A tyrosine on a loop of the target, a cytochrome c domain-containing protein from Burkholderiaceae, was the landmark of this site. A 91-residue minibinder lay against it and the neighbouring loops, mainly using its third and fourth helices. Nothing was assayed, so all structures and binding effects here are a model's predictions.

Target sequence: MMKRLACAAAMLLAALPAAAQNLESGKALFDSHCAVCHQPGGVGIDGLAPPLTANPGRYASTEAERRVLANVGLFGMYGEIESGGKRFNGNMPAFRAALDDAELADVLNYLVFQLSGSGQAKPFSAGELAALRAQTLNGNEVRRQRMTVLGEGVK

Starting binder: MRTLKELAKEALEVAEDYKSGKLSKEEFREKMKALRDEAKEVVASKENEEEVEKEMEPANDAMDKLSDLIGSDPELKMFYLKYQIMFREER

A model of the two together, with the target as the first chain:
């Protein structure tokens, strides 16, 4: 009886977001791939790389916003954007060739759960990224998708 | 004036040549700076965002390939970042 309860408790603990348990992997991958531009802790570079410590709603509030965040990581983004009321015109490279689905999920979960502190967001999974990776998007299309989804209404 | 498509294709070739060892760091830096300066002039010559988008559309394939190459190479990322910072300050 106690062995079954211990197994059930272990299974329940393992059913918590595995992505949250992989935050060390996400941090290591962020530091090696992303921090060169977004800086340690995601603080950004004014005018080039937006901070990644902003409102969790920007990164993972809805399915549409989740897709934008994942697409930015997969396909990159180039062209001018607004973030937090500031303009940024740095080119963000694509990471689909550098990071597999599990690795990118780890990075995105690090952004959402550690850097921006969203406790209510749904974790990214490798399967979700595998589906998104199959898209044929370029960085200009990602920028336009972001503008539409995030409601940057000033022309 | 060259098109953004032509400039993007050359930028991709320059990055590939650097990665394969055909160019020194100094040659890479000089070529990329010249390409970026020329691209800024092309963009500045357009009347509005719609005209910039029309100019950019044919360049997207080369830009996409360049983006993949930079994203997968830590050294290229560092050079590309430093270049973007330098160009902004020269505005």
């Amino acid at each position: 009886m106690m062995k079954r309860l211990a197994c059930a408790a272990a299974m329940l603990l393992a059913a918590l977001p595995a992505a949250a348990q992989n935050l060390e992997s996400g941090k290591a991958l962020f530091d090696s791939h992303c921090a060169v531009c977004h800086q340690p802790g995601g603080v950004g570079i004014d005018g080039l790389a937006p901070p990644l410590t902003a409102n969790p709603g920007r990164y993972a509030s809805t399915e549409a916003e989740r897709r934008v965040l994942a697409n930015v990581g997969l396909f990159g983004m180039y062209g001018e954007i607004e973030s937090g009321g500031k303009r940024f015109n740095g080119n963000m490279p694509a990471f689909r060739a550098a990071l597999d689905d599990a690795e990118l999920a780890d990075v995105l979960n690090y952004l959402v759960f550690q850097l921006s502190g969203s406790g209510q967001a749904k974790p990214f999974s490798a399967g979700e990224l595998a589906a998104l990776r199959a898209q044929t998007l370029n960085g200009n299309e990602v920028r336009r998708q972001r503008m539409t989804v995030l409601g940057e209404g000033v022309k | 004036m060259r098109t953004l498509k032509e400039l993007a294709k050359e930028a991709l070739e320059v990055a590939e040549d650097y990665k394969s060892g055909k160019l020194s760091k100094e040659e890479f830096r000089e070529k990329m700076k010249a390409l970026r300066d020329e691209a800024k002039e092309v963009v500045a010559s357009k009347e509005n965002e719609e005209e910039v988008e029309k100019e950019m559309e044919p360049a997207n394939d080369a830009m996409d390939k360049l983006s993949d190459l930079i994203g997968s190479d830590p050294e290229l990322k560092m050079f590309y970042l430093k270049y973007q910072i330098m160009f902004r300050e020269e505005r």

Each candidate was made by editing the incumbent, the best binder so far.

## Candidate 1: position 67

The edit was serine 67 to asparagine. The serine hydrogen-bonded to the backbone of target Ala94. In the modelled complex, the variant seemed a stronger binder, and it became the incumbent. Asn67 hydrogen-bonded to the target's Asn91 and Met92 backbone, rested on Pro93 and made a backbone bond with Ala94. Its longer amide, both donor and acceptor, probably reached partners that serine could not.

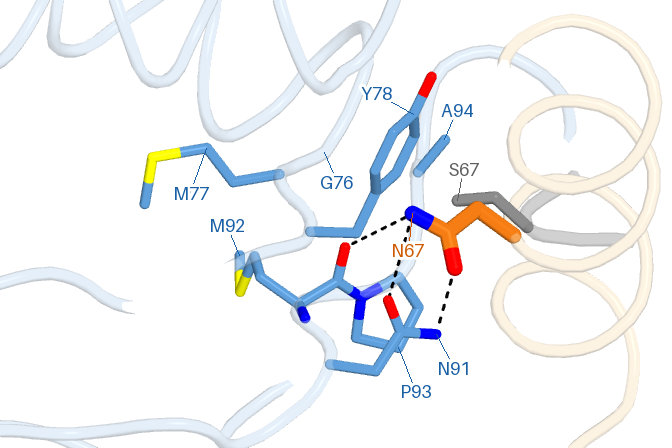
Serine 67 (gray) to asparagine (orange), with target residues in blue, including Asn91, Met92, Pro93 and Ala94. Only one of the repeated predictions is pictured each time, with dashes for its possible hydrogen bonds; the description keeps to bonds found in a majority of the models.

## Candidate 2: position 71

Next came glycine 71 to arginine. The glycine grazed the target's Pro93, Ala94, Phe95 and Ala98. Predicted affinity was badly compromised. No reliable binding arrangement emerged, perhaps because a long side chain had no room so near the loop.

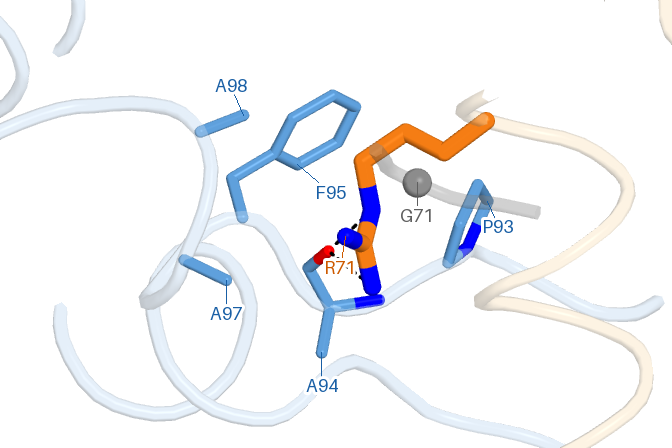
Glycine 71 to arginine, near target Pro93, Ala94, Phe95 and Ala98.

## Candidate 3: positions 56 and 81

This paired methionine 56 to leucine with leucine 81 to tryptophan. The methionine lay on target Tyr78, and the leucine on target Val36, Cys37 and Leu48. Adding both was expected to tighten binding, and both were kept. Leu56 still touched Tyr78, while Trp81 covered the target's Cys37, Ile45, Leu48 and Ala49. The broad ring plausibly filled this hydrophobic patch better, though neither edit was tried alone.

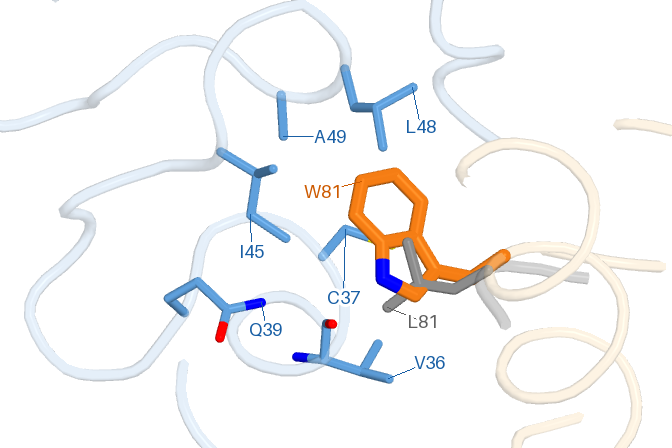
Leucine 81 to tryptophan, among target Val36, Cys37, Ile45, Leu48 and Ala49.

## Candidate 4: positions 56, 64 and 77

The edits were leucine 56 to phenylalanine, aspartate 64 to proline and lysine 77 to glutamate. On the target, the leucine touched Tyr78, the aspartate hydrogen-bonded to Tyr78 and the Gly139 backbone, and the lysine bonded to the His33 backbone. With these adopted, the target was predicted to be held far more weakly. Phe56 stayed on Tyr78, but Pro64 and Glu77 lost those hydrogen bonds. Proline may also have distorted the helix.

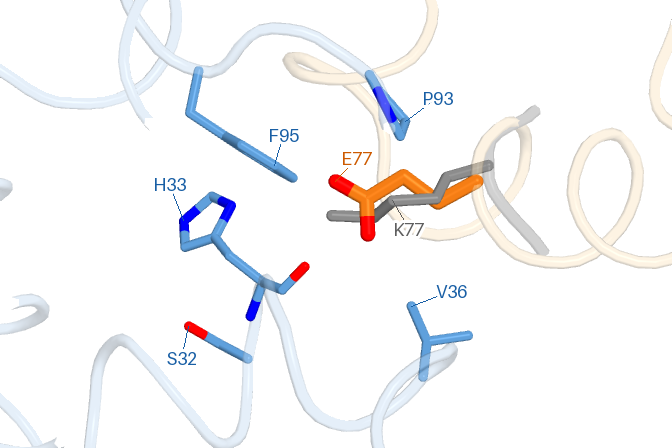
Lysine 77 to glutamate, beside target His33, Val36 and Phe95.

## Candidate 5: positions 56 and 84

Leucine 56 to serine came with glutamine 84 to leucine. The old leucine touched target Tyr78; the glutamine met target Gly90 and bonded to the Asn91 backbone. The pair rendered the binder less potent in the model. Ser56 only brushed the target's Asn140, and Leu84 its Leu48 and Gly90, so the lost contacts apparently went unreplaced.

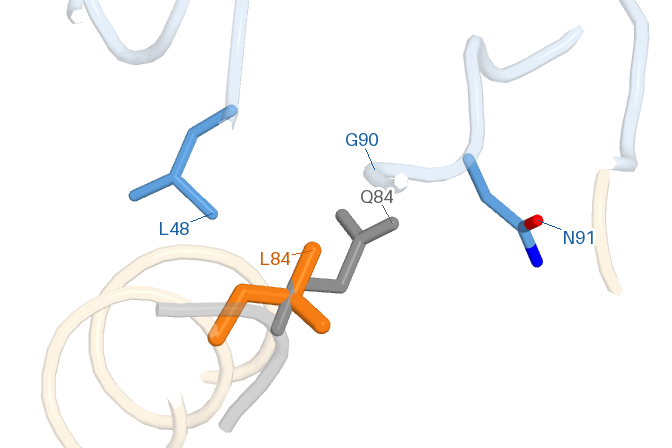
Glutamine 84 to leucine, near target Leu48, Gly90 and Asn91.

## Candidate 6: positions 67 and 81

Here asparagine 67 to phenylalanine joined tryptophan 81 to isoleucine. The asparagine bonded to target Asn91 and Met92, and the tryptophan covered the patch around target Leu48. The modelled variant looked a much weaker binder. Phe67 leaned on the target's Tyr78, Asn91 and Pro93 without side-chain hydrogen bonds, and Ile81 missed Ala49. Either loss could have mattered.

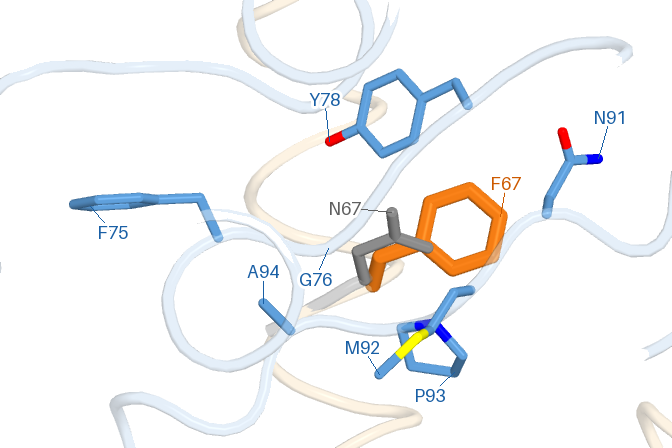
Asparagine 67 to phenylalanine, with target Tyr78, Asn91, Met92 and Pro93.

## Candidate 7: positions 64 and 70

This combined aspartate 64 to tyrosine and isoleucine 70 to phenylalanine. The aspartate bonded to target Tyr78 and Gly139, and the isoleucine sat on target Pro93. Computed affinity fell. Phe70 remained on Pro93, while Tyr64 bonded to the target's Arg96 and lay along Thr136 to Asn138. That may have been a poor exchange for the aspartate's bonds.

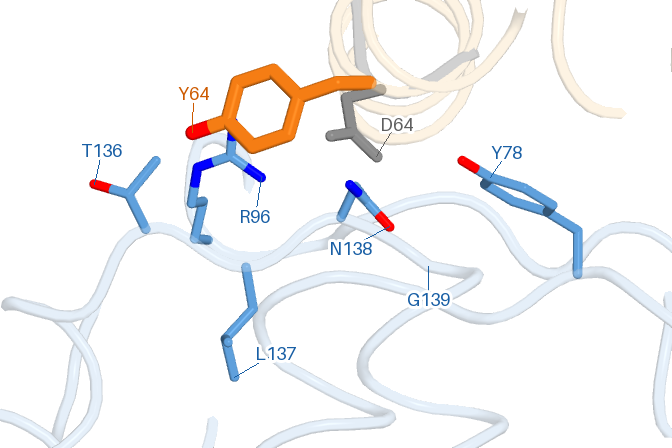
Aspartate 64 to tyrosine, with target Tyr78, Arg96, Asn138 and Gly139.

## Candidate 8: positions 53 and 67

The edits were glutamate 53 to lysine and asparagine 67 to serine. The glutamate formed salt bridges with target Arg143 and Arg144; the asparagine gripped the target's Asn91 loop. Together they were expected to weaken binding sharply. The model found no convincing complex. Lysine was probably repelled by the arginines, and the serine undid an earlier gain.

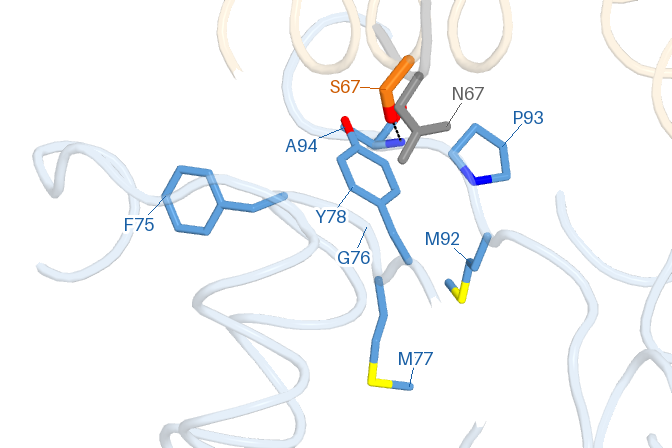
Asparagine 67 to serine, near target Met92, Pro93 and Ala94.

## Candidate 9: position 63

The lone edit was methionine 63 to tyrosine, where the methionine lay against target Tyr78. The predicted hold on the target became far weaker. Tyr63 kept that contact, but binder Asp64 lost its bond to Tyr78 and binder Glu57 its salt bridge to target Arg144. The rigid ring may have shifted its neighbours.

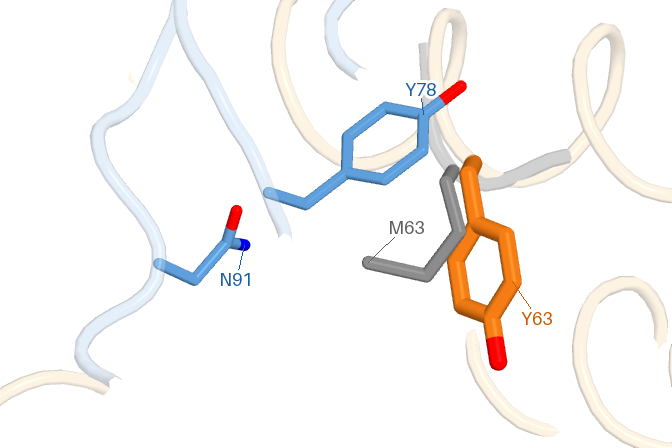
Methionine 63 to tyrosine, beside target Tyr78 and Asn91.

## Candidate 10: positions 60, 71 and 88

This took asparagine 60 to phenylalanine, glycine 71 to phenylalanine and arginine 88 to asparagine. The original asparagine hydrogen-bonded to target Tyr78, while the other two only skimmed the target. The set left the binder far less potent in the prediction, with no dependable placement. Lost bonding at 60 and crowding at 71 were both plausible causes.

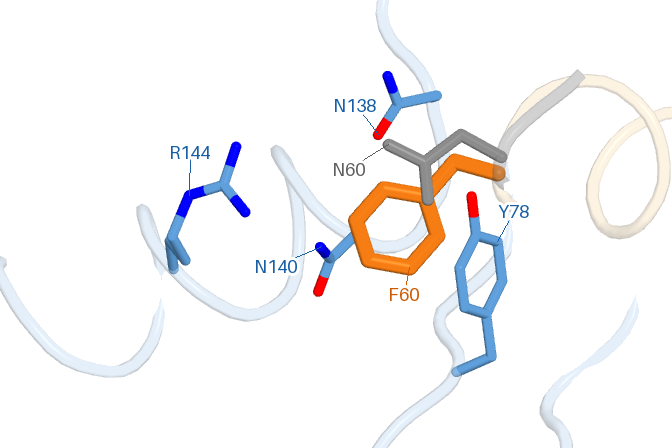
Asparagine 60 to phenylalanine, overlaid on the earlier pose, near target Tyr78 and Asn138.

## Candidate 11: positions 85, 87 and 88

The edits were isoleucine 85 to glutamate, phenylalanine 87 to tyrosine and arginine 88 to glutamine. Only the arginine touched the target at all steadily, and then faintly, at Glu80 and Asn89. As modelled, this seemed a stronger binder, and all three were carried forward. Glu85 reached target Leu48, Gln88 bonded to the target's Asp46 backbone, and Tyr87 had no lasting contact. Better anchoring of the helix end likely helped.

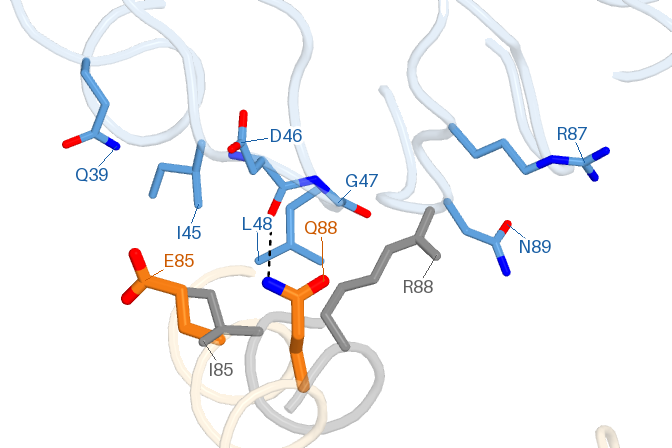
Arginine 88 to glutamine and isoleucine 85 to glutamate, by target Asp46, Gly47 and Leu48.

## Candidate 12: position 63

Methionine 63 to tyrosine was tried on the new incumbent, whose methionine still touched target Tyr78. Predicted affinity was compromised. The ring again met Tyr78, but binder Gln84 and Gln88 lost bonds to the target backbone, suggesting that the binder sat differently.

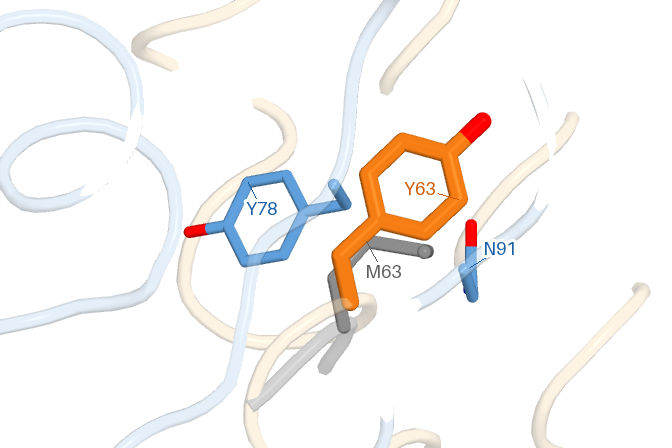
Methionine 63 to tyrosine, with target Tyr78 and Asn91.

## Candidate 13: positions 56 and 84

Leucine 56 to glycine accompanied glutamine 84 to leucine. By now the old leucine only brushed target Asn140, and the glutamine bonded to the target's Asn91 backbone. Adding the pair was expected to make binding tighter, so it became the incumbent. Gly56 had no steady contact, Leu84 settled on target Leu48 and Gly90, and binder Tyr80 regained a bond to Asn91. Leu84 had also appeared in the weaker candidate 5, so its value may have depended on position 56 or the remodelled helix end.

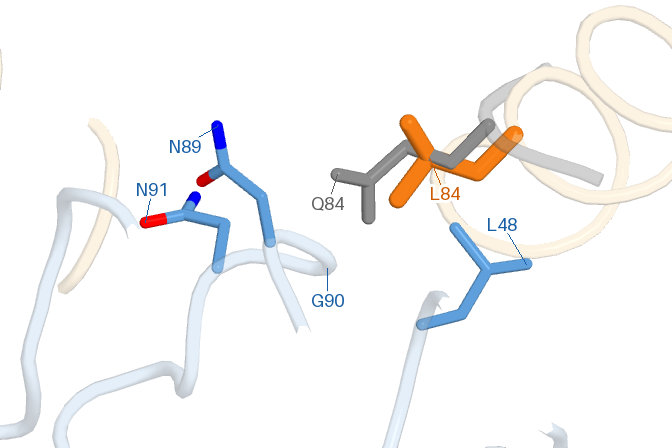
Glutamine 84 to leucine, with target Leu48, Gly90 and Asn91.

## Candidate 14: positions 36, 64 and 68

The edits were arginine 36, aspartate 64 and aspartate 68, each to asparagine. They had engaged, respectively, the target's Asn89 backbone, Tyr78 and Gly139, and Arg96. With these adopted, the model expected a far weaker hold and gave no trustworthy complex. Removing the charges, including the salt bridge to Arg96, probably cost more than amides could restore.

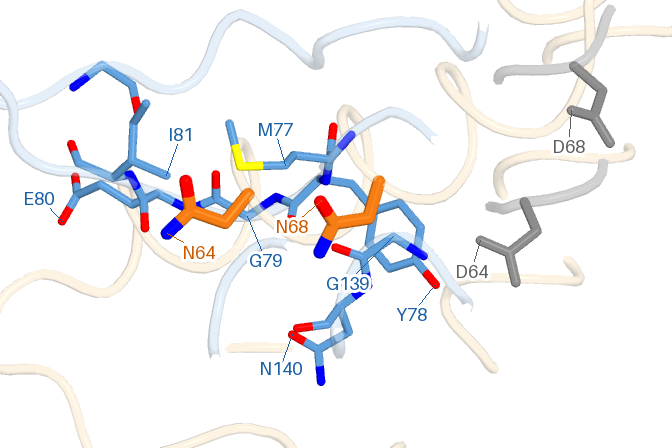
Aspartate 64 and aspartate 68 to asparagine, overlaid on the earlier pose, with target Tyr78, Gly139 and Asn140.

## Candidate 15: position 80

Tyrosine 80 to phenylalanine removed a hydroxyl from a residue that touched and hydrogen-bonded to target Asn91. This rendered the binder much less potent in the model. Phe80 made no lasting contact, and binder Arg36 and Glu57 lost their bonds too. The hydroxyl seemingly held the ring in place.

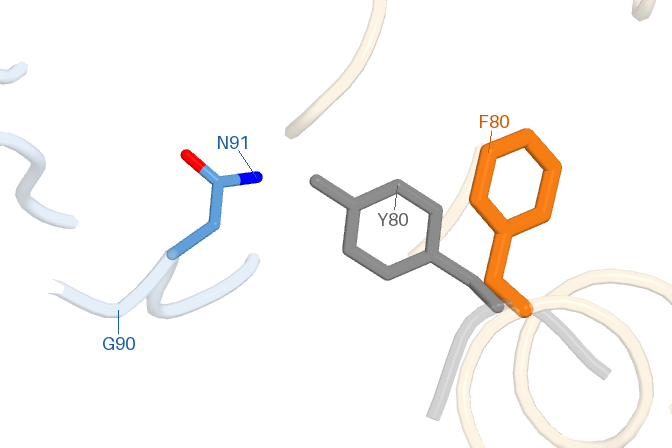
Tyrosine 80 to phenylalanine, near target Gly90 and Asn91.

## Candidate 16: position 63

The edit was methionine 63 to lysine, again at the contact with target Tyr78. The modelled variant appeared a far weaker binder, without a credible docked arrangement. Burying a charge against the ring was probably costly.

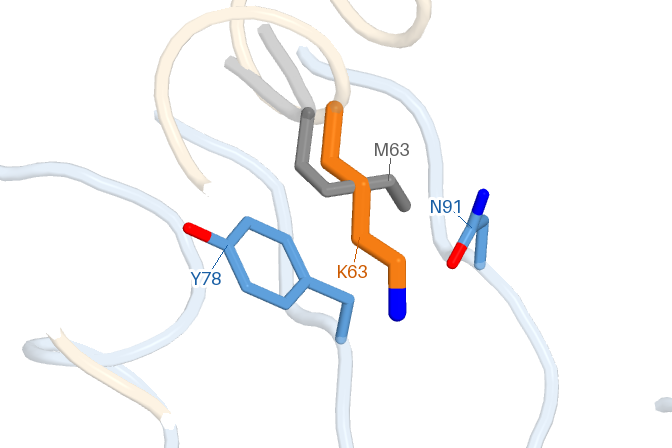
Methionine 63 to lysine, next to target Tyr78 and Asn91.

## What the target wanted

Candidate 13 was the best overall, with a confidently modelled interface and predicted binding far better than the start.

Final binder: MRTLKELAKEALEVAEDYKSGKLSKEEFREKMKALRDEAKEVVASKENEEEVEKEGEPANDAMDKLNDLIGSDPELKMFYWKYLEMYQEER

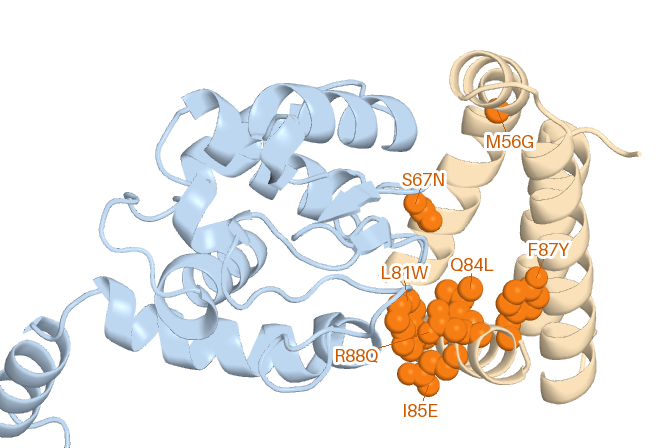
The final complex, target pale blue and binder pale orange, with side chains changed from the start as orange spheres.

On the binder's third helix, the predictions favored Met63, flanked by hydrogen-bonding Asn60 and Asp64, against target Tyr78. They favored an amide at 67 for the target's Asn91 loop, and acids at 53, 57 and 68 facing its arginines. On the fourth helix, Tyr80 needed its hydroxyl. The best design also placed Lys77 by the target's His33 backbone, hydrophobic Trp81 and Leu84 around its Leu48, and Gln88 at its Asp46 backbone, although those edits were never isolated.

The predictions argued against bulk at 71, tyrosine or lysine at 63 and phenylalanine at 80. Less certainly, since the edits came in groups, they disfavored losing the acids or replacing the polar residues at 60, 64 and 67 with rings.